Researcher: The target is the bacterial regulatory protein ArsR, with this sequence: MVQPDKAARVFKVLSVESRVRLIELLKQRSLCVNALARSLAITPAAVSQHLRVLRDAEVVIADKQGYHVHYRINPDTLAQWARIAGSVLQADGVRERVARSLAGTDG

The starting binder is a nanobody: QLQLVESGGGLVQAGGSMRLSCAASRNIKDDEMGWHRQAPGKQRELVAKIFFDVAVYADSVKGRFTISRDNTKNTVYLQMNSLKVEDTAVYYCAAFDFKEDKDYWGQGTQVTVSS

How does it sit on the target?

Modeller: It has no reliably predicted placement, so its contacts are unknown. Every structure here, like every gain, loss or tie, is a computational estimate rather than a measurement. Residues are numbered sequentially along each chain, without an antibody numbering scheme.

Researcher: Is the interaction likely to be reinforced by D103I, in the binder's CDR3?

Modeller: No, likely undermined. The edit replaces a negatively charged side chain with a branched hydrocarbon. Neither version has a dependable position on ArsR, so contacts cannot explain the loss. The start remains the running best.

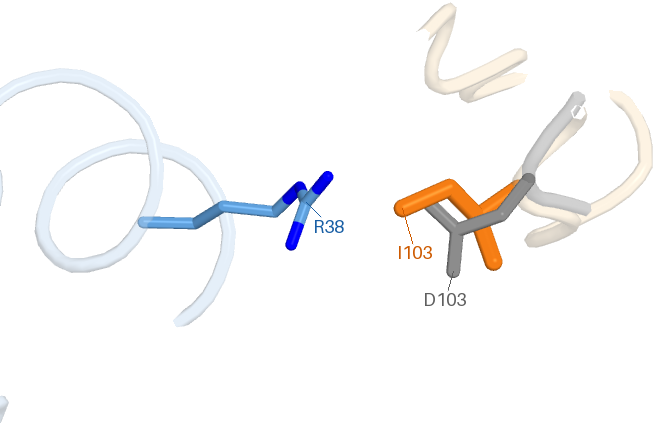
D103I is shown with the old side chain in gray, the new one in orange and target Arg38 in blue. Dashes in these pictures mark polar contacts in a single prediction; a bond that most other predictions lack is treated as absent in the text.

Researcher: Up, down or flat: predicted binding after K99W?

Modeller: Down. A flexible, positively charged lysine in CDR3 becomes a bulky aromatic residue. The placement is uncertain before and after, which leaves open whether the lost charge or the added bulk matters. Lys99 stays.

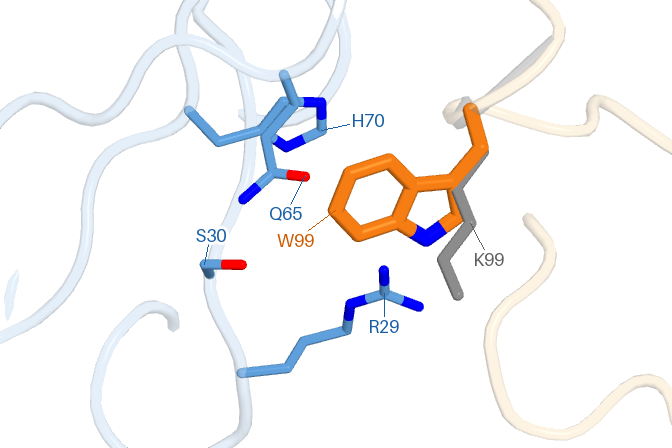
K99W is shown with target Arg29, Ser30, Gln65 and His70, the old binder laid onto the new pose.

Researcher: After E32N, in CDR1, is the binder expected to attach better?

Modeller: No, it is expected to attach less well. Asparagine is shorter than glutamate and uncharged, though still polar. Neither has trustworthy contacts to compare, but simply removing this charge does not seem to help.

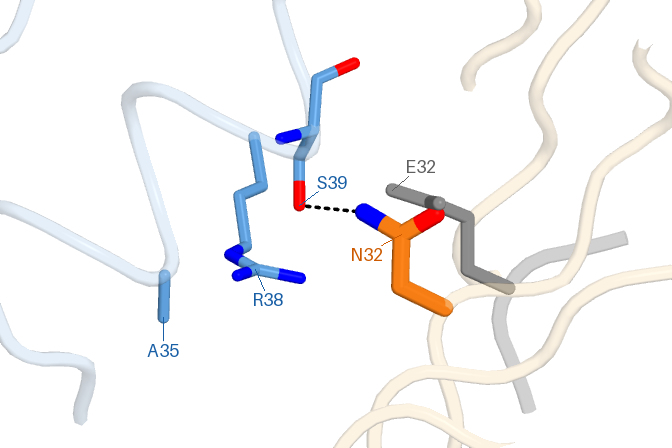
E32N is shown with target Ala35, Arg38 and Ser39.

Researcher: Is the K99E mutant likely to gain or lose affinity?

Modeller: Likely to lose it. This reverses the charge at binder position 99, and the complex remains poorly defined. Since tryptophan and glutamate both fall behind lysine, the positive charge may be useful, though no contact confirms that.

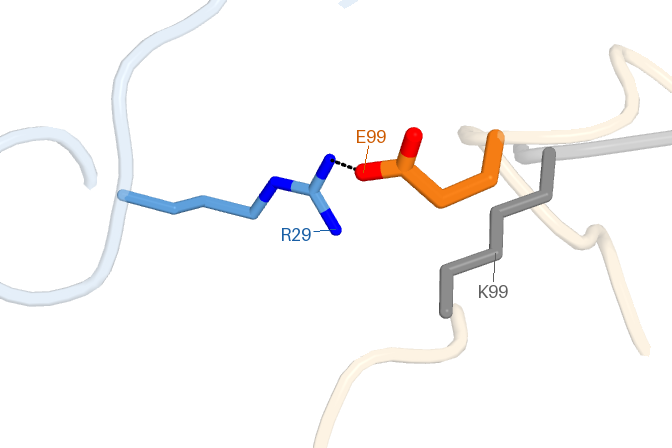
K99E is shown with target Arg29.

Researcher: Compared with the running best, does E32Y improve modelled binding?

Modeller: No, modelled binding declines. Tyrosine puts a large ring and a hydroxyl where the binder's glutamate sits. The nanobody still finds no clear seat, so there is no particular clash or lost bond to blame.

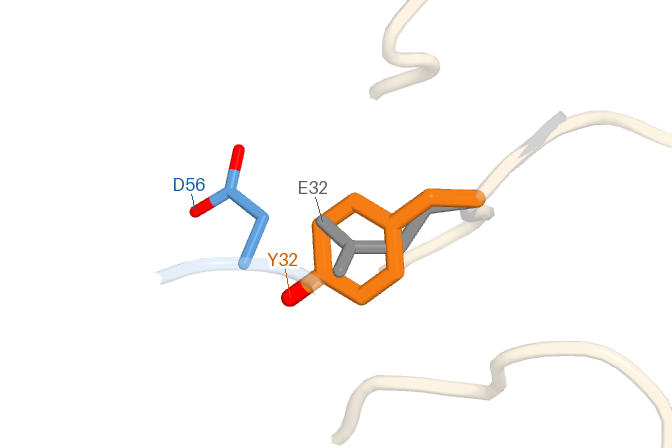
E32Y is shown with target Asp56, the old binder laid onto the new pose.

Researcher: Is F52Q, in CDR2, likely to reinforce the interaction?

Modeller: No, it likely undermines it. A hydrophobic ring gives way to a polar amide, which is costlier to bury. That could explain the loss, but neither design is placed well enough to tell. The start is still the running best.

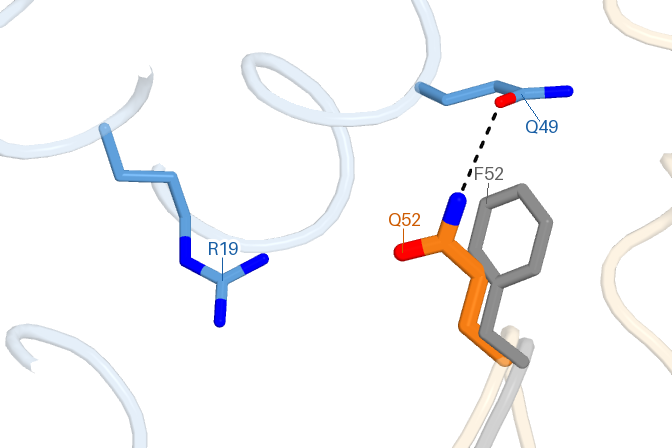
F52Q is shown with target Arg19 and Gln49, the old binder laid onto the new pose.

Researcher: Does predicted binding go up, go down or stay flat with E32L?

Modeller: Up. With Glu32 the placement is unresolved, whereas Leu32 rests against target Arg38 and Ser39 in a defined complex. Arginine has a hydrocarbon stem beneath its charged tip, which can suit a nonpolar neighbour. Given the losses with asparagine and tyrosine, I infer that this spot prefers a medium-sized aliphatic side chain. E32L is carried forward as the running best.

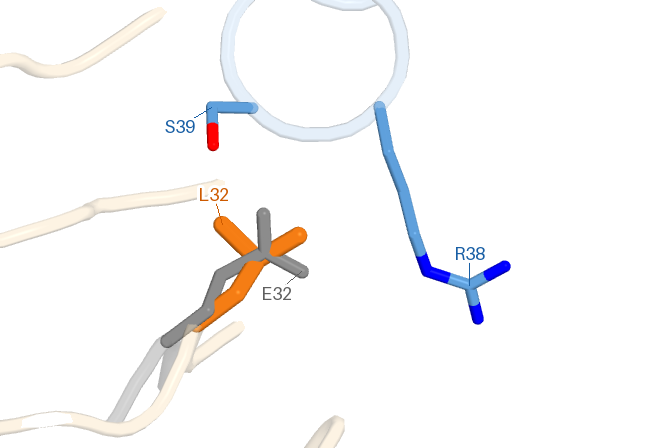
E32L is shown with target Arg38 and Ser39.

Researcher: With A55F added, is the binder expected to attach better?

Modeller: No, it is expected to attach far less well. Ala55 in CDR2 makes a backbone hydrogen bond to target Arg21, and with phenylalanine the binder loses its defined placement. A backbone bond requires a close approach, which a large ring may obstruct, either directly or by reshaping the loop. Ala55 stays.

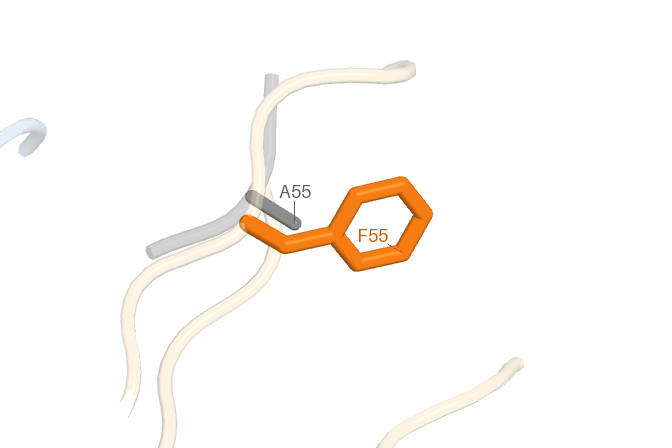
A55F is shown, with no target residue close enough to be drawn.

Researcher: Is D103I likely to gain or lose affinity now that Leu32 is present?

Modeller: Likely to lose a great deal. In the running best, binder Asp103 forms a salt bridge with target Arg38. Isoleucine cannot pair with that positive charge, and the mutant has no settled position. The edit loses in both backgrounds, and here the missing salt bridge is a plausible reason.

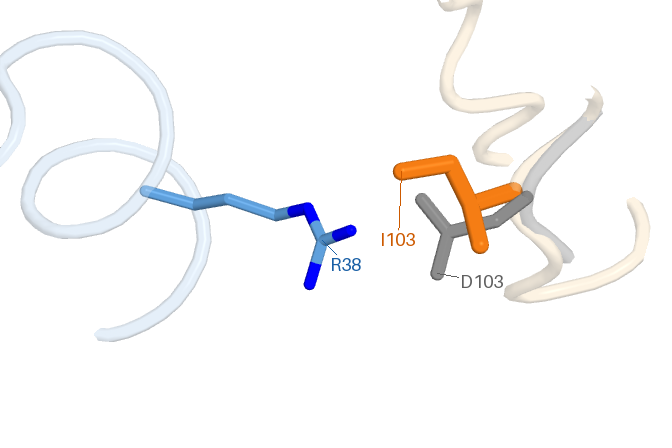
D103I is shown with target Arg38, the mutant laid onto the earlier design's pose.

Researcher: Against the running best, does the F96Q version have improved predicted binding?

Modeller: No, predicted binding declines sharply. Phe96 in CDR3 lies against target Arg38, while Gln96 leaves the whole arrangement uncertain. An aromatic ring offers arginine a broad, electron-rich face, and a flexible amide is probably a poor substitute. Phe96 is kept.

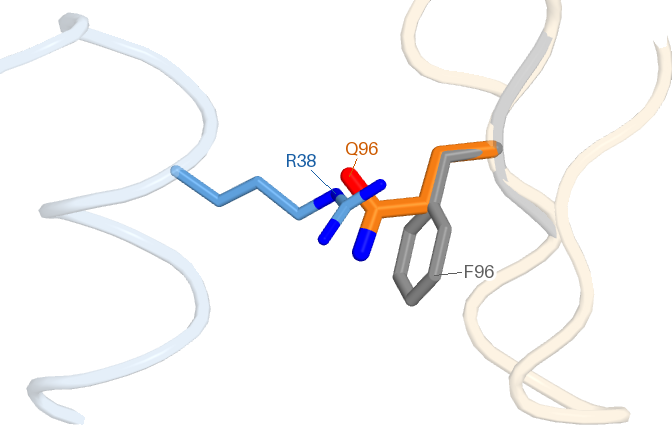
F96Q is shown with target Arg38, the mutant laid onto the earlier design's pose.

Researcher: Is the interaction likely to be reinforced by F98Y?

Modeller: No, likely undermined, and severely. Phe98 in CDR3 touches target Ala35, a small nonpolar residue. Tyrosine adds only a hydroxyl, yet the binder no longer docks convincingly. There may be no room for that group, or it may be buried without a hydrogen-bond partner.

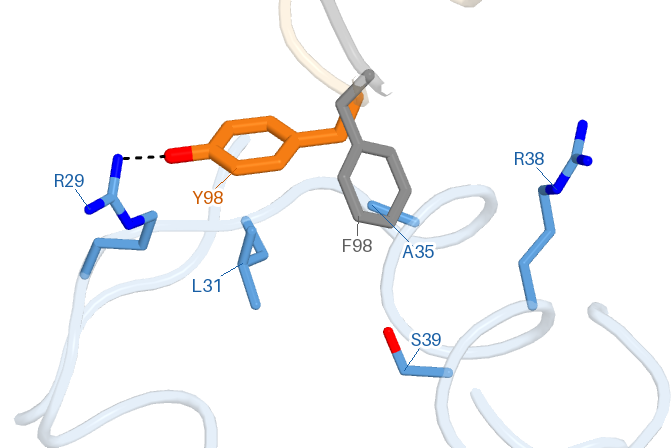
F98Y is shown with target Arg29, Leu31, Ala35, Arg38 and Ser39.

Researcher: Up, down or flat: computed binding after V56L?

Modeller: Far down. Val56 in CDR2 fits against target Arg21 and Leu40, and no reliable fit emerges with leucine. Both are hydrophobic, but leucine is longer and branches farther from the backbone, so size and shape probably matter here. The running best still carries only E32L.

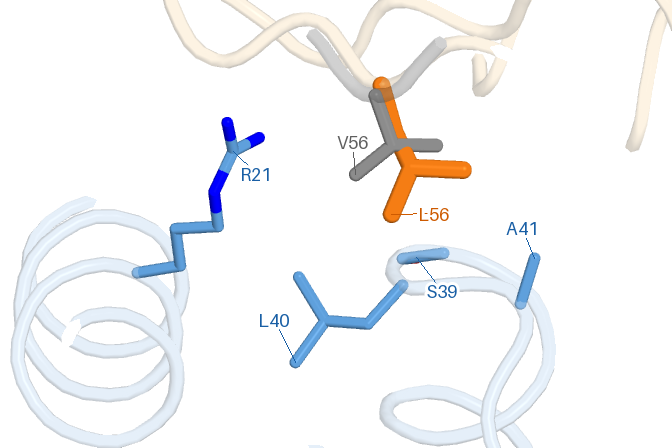
V56L is shown with target Arg21, Ser39, Leu40 and Ala41.

Researcher: After D53Y, is the binder predicted to attach better than before?

Modeller: Yes, it is predicted to attach better. Asp53 in CDR2 has no consistent partner on the target. Tyr53 reaches target Glu24 and Gln28, lying against both and hydrogen-bonding to them. Those contacts may help, as may removing a negative charge near Glu24; this edit cannot separate the two. E32L/D53Y becomes the running best.

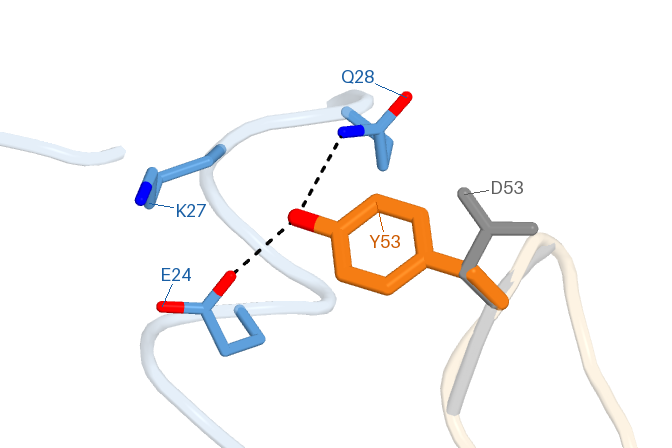
D53Y is shown with target Glu24, Lys27 and Gln28.

Researcher: Is the V54S mutant likely to gain or lose affinity?

Modeller: Likely to lose heavily. Binder Val54 nestles against Arg21, Glu24 and Leu25 on a target helix, whereas the serine mutant cannot be placed with confidence. Valine presumably covers the leucine and the carbon stems of the two charged residues, a surface that small, polar serine would cover poorly. Val54 stays.

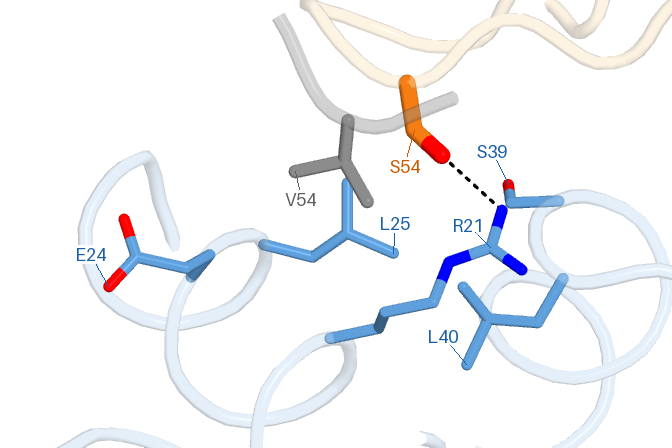
V54S is shown with target Arg21, Glu24, Leu25, Ser39 and Leu40.

Researcher: Compared with the running best, does Y53N improve modelled binding?

Modeller: Yes, modelled binding improves. Tyrosine's hydrogen bonds and close packing with target Glu24 and Gln28 disappear, and Asn53 only grazes those residues, so the contacts do not explain the gain. Both neutral residues do better than aspartate, which suggests that shedding the negative charge matters more than making those bonds. Counted from the start, the running best is now E32L/D53N.

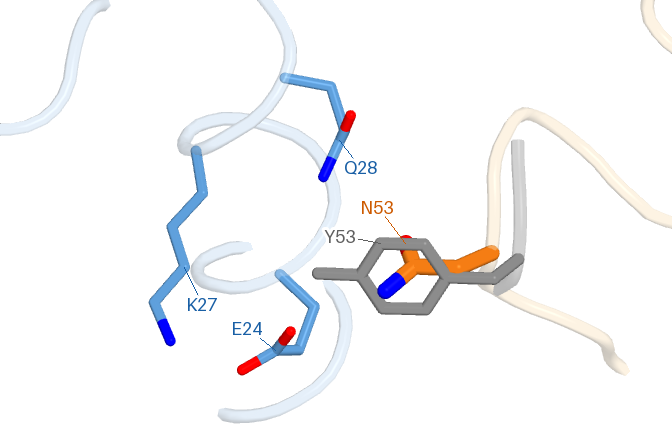
Y53N is shown with target Glu24, Lys27 and Gln28.

Researcher: Is F51L likely to reinforce the interaction?

Modeller: Yes, it likely reinforces it. Phe51 in CDR2 contacts target Leu25, Leu31 and Ser39. Leu51 keeps Leu25 and Ser39 but gives up Leu31, while the binder's neighbouring Phe52 gains contact with Leu25. The smaller hydrophobic side chain may let the loop settle more snugly against the helix. F51L joins the running best.

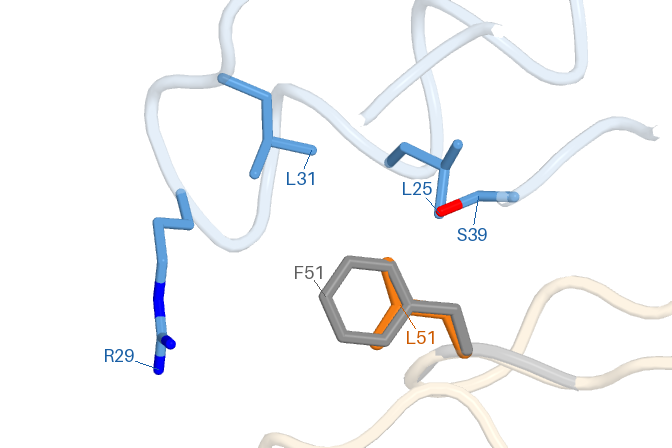
F51L is shown with target Leu25, Arg29, Leu31 and Ser39.

Researcher: And predicted binding after F96Y: up, down or flat?

Modeller: Flat. Binder Tyr96 lies against target Arg38 just as Phe96 does. Together with the large loss for glutamine, this suggests that the ring is what counts. An added hydroxyl is tolerated here, unlike at binder position 98, but brings no clear advantage, so Phe96 stays.

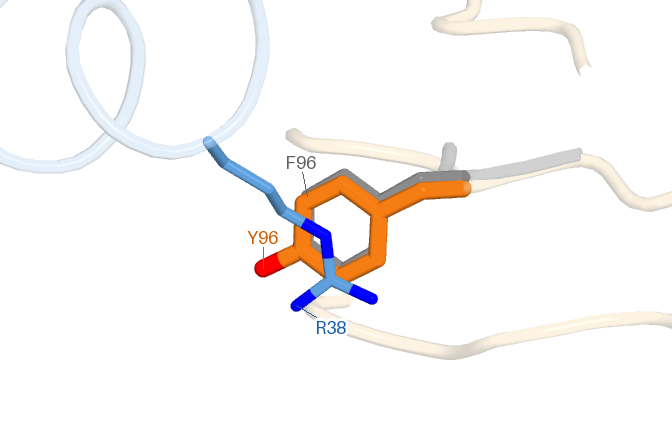
F96Y is shown with target Arg38.

Researcher: Which design comes out best overall?

Modeller: The one carrying E32L/F51L/D53N: QLQLVESGGGLVQAGGSMRLSCAASRNIKDDLMGWHRQAPGKQRELVAKILFNVAVYADSVKGRFTISRDNTKNTVYLQMNSLKVEDTAVYYCAAFDFKEDKDYWGQGTQVTVSS

Its predicted binding is far better than that of the start, and its interface is modelled with moderate confidence.

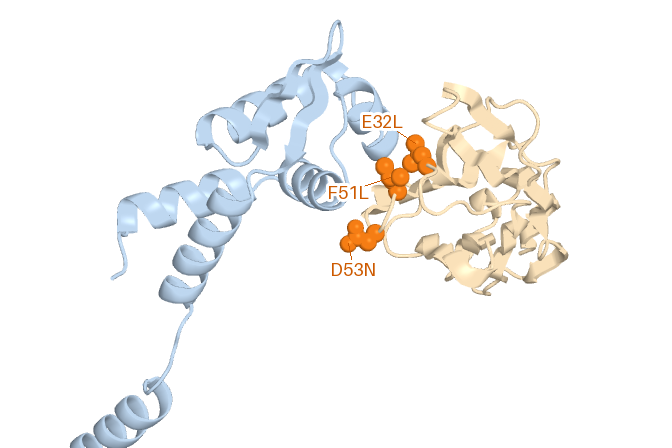
The whole final complex is shown with the target in pale blue, the binder in pale orange and the side chains changed by E32L/F51L/D53N as orange spheres.

Researcher: What does this target want from a binder?

Modeller: The predictions favor closely fitted hydrophobic side chains, supported by a few polar bonds. Target Arg38 is one focus. The binder surrounds it with aliphatic Leu32, an aromatic ring at position 96 and a salt bridge from Asp103, while Lys49 hydrogen-bonds to its backbone. Nearby, binder Phe98 covers target Ala35.

CDR2 carries the other main patch, around target Arg21, Glu24, Leu25 and Leu40. There the predictions favor leucine at binder position 51, valines at 54 and 56, and a small Ala55 making its backbone bond. Binder Phe52 spans target Leu25, Gln28 and Arg29, and position 53 does better uncharged, with asparagine ahead of tyrosine. Binder Asp30 adds a salt bridge to target Arg29, although no mutant tests it or Lys49.

On the binder, the predictions argue against small or flexible polar residues at 32, 52, 54 and 96, and against a tyrosine at 32. They also disfavor removing the acid at 103, or trading Lys99 for tryptophan or glutamate. Added bulk needs particular care: a ring at 55, one more carbon at 56 or a single hydroxyl at 98 each brings a large predicted loss.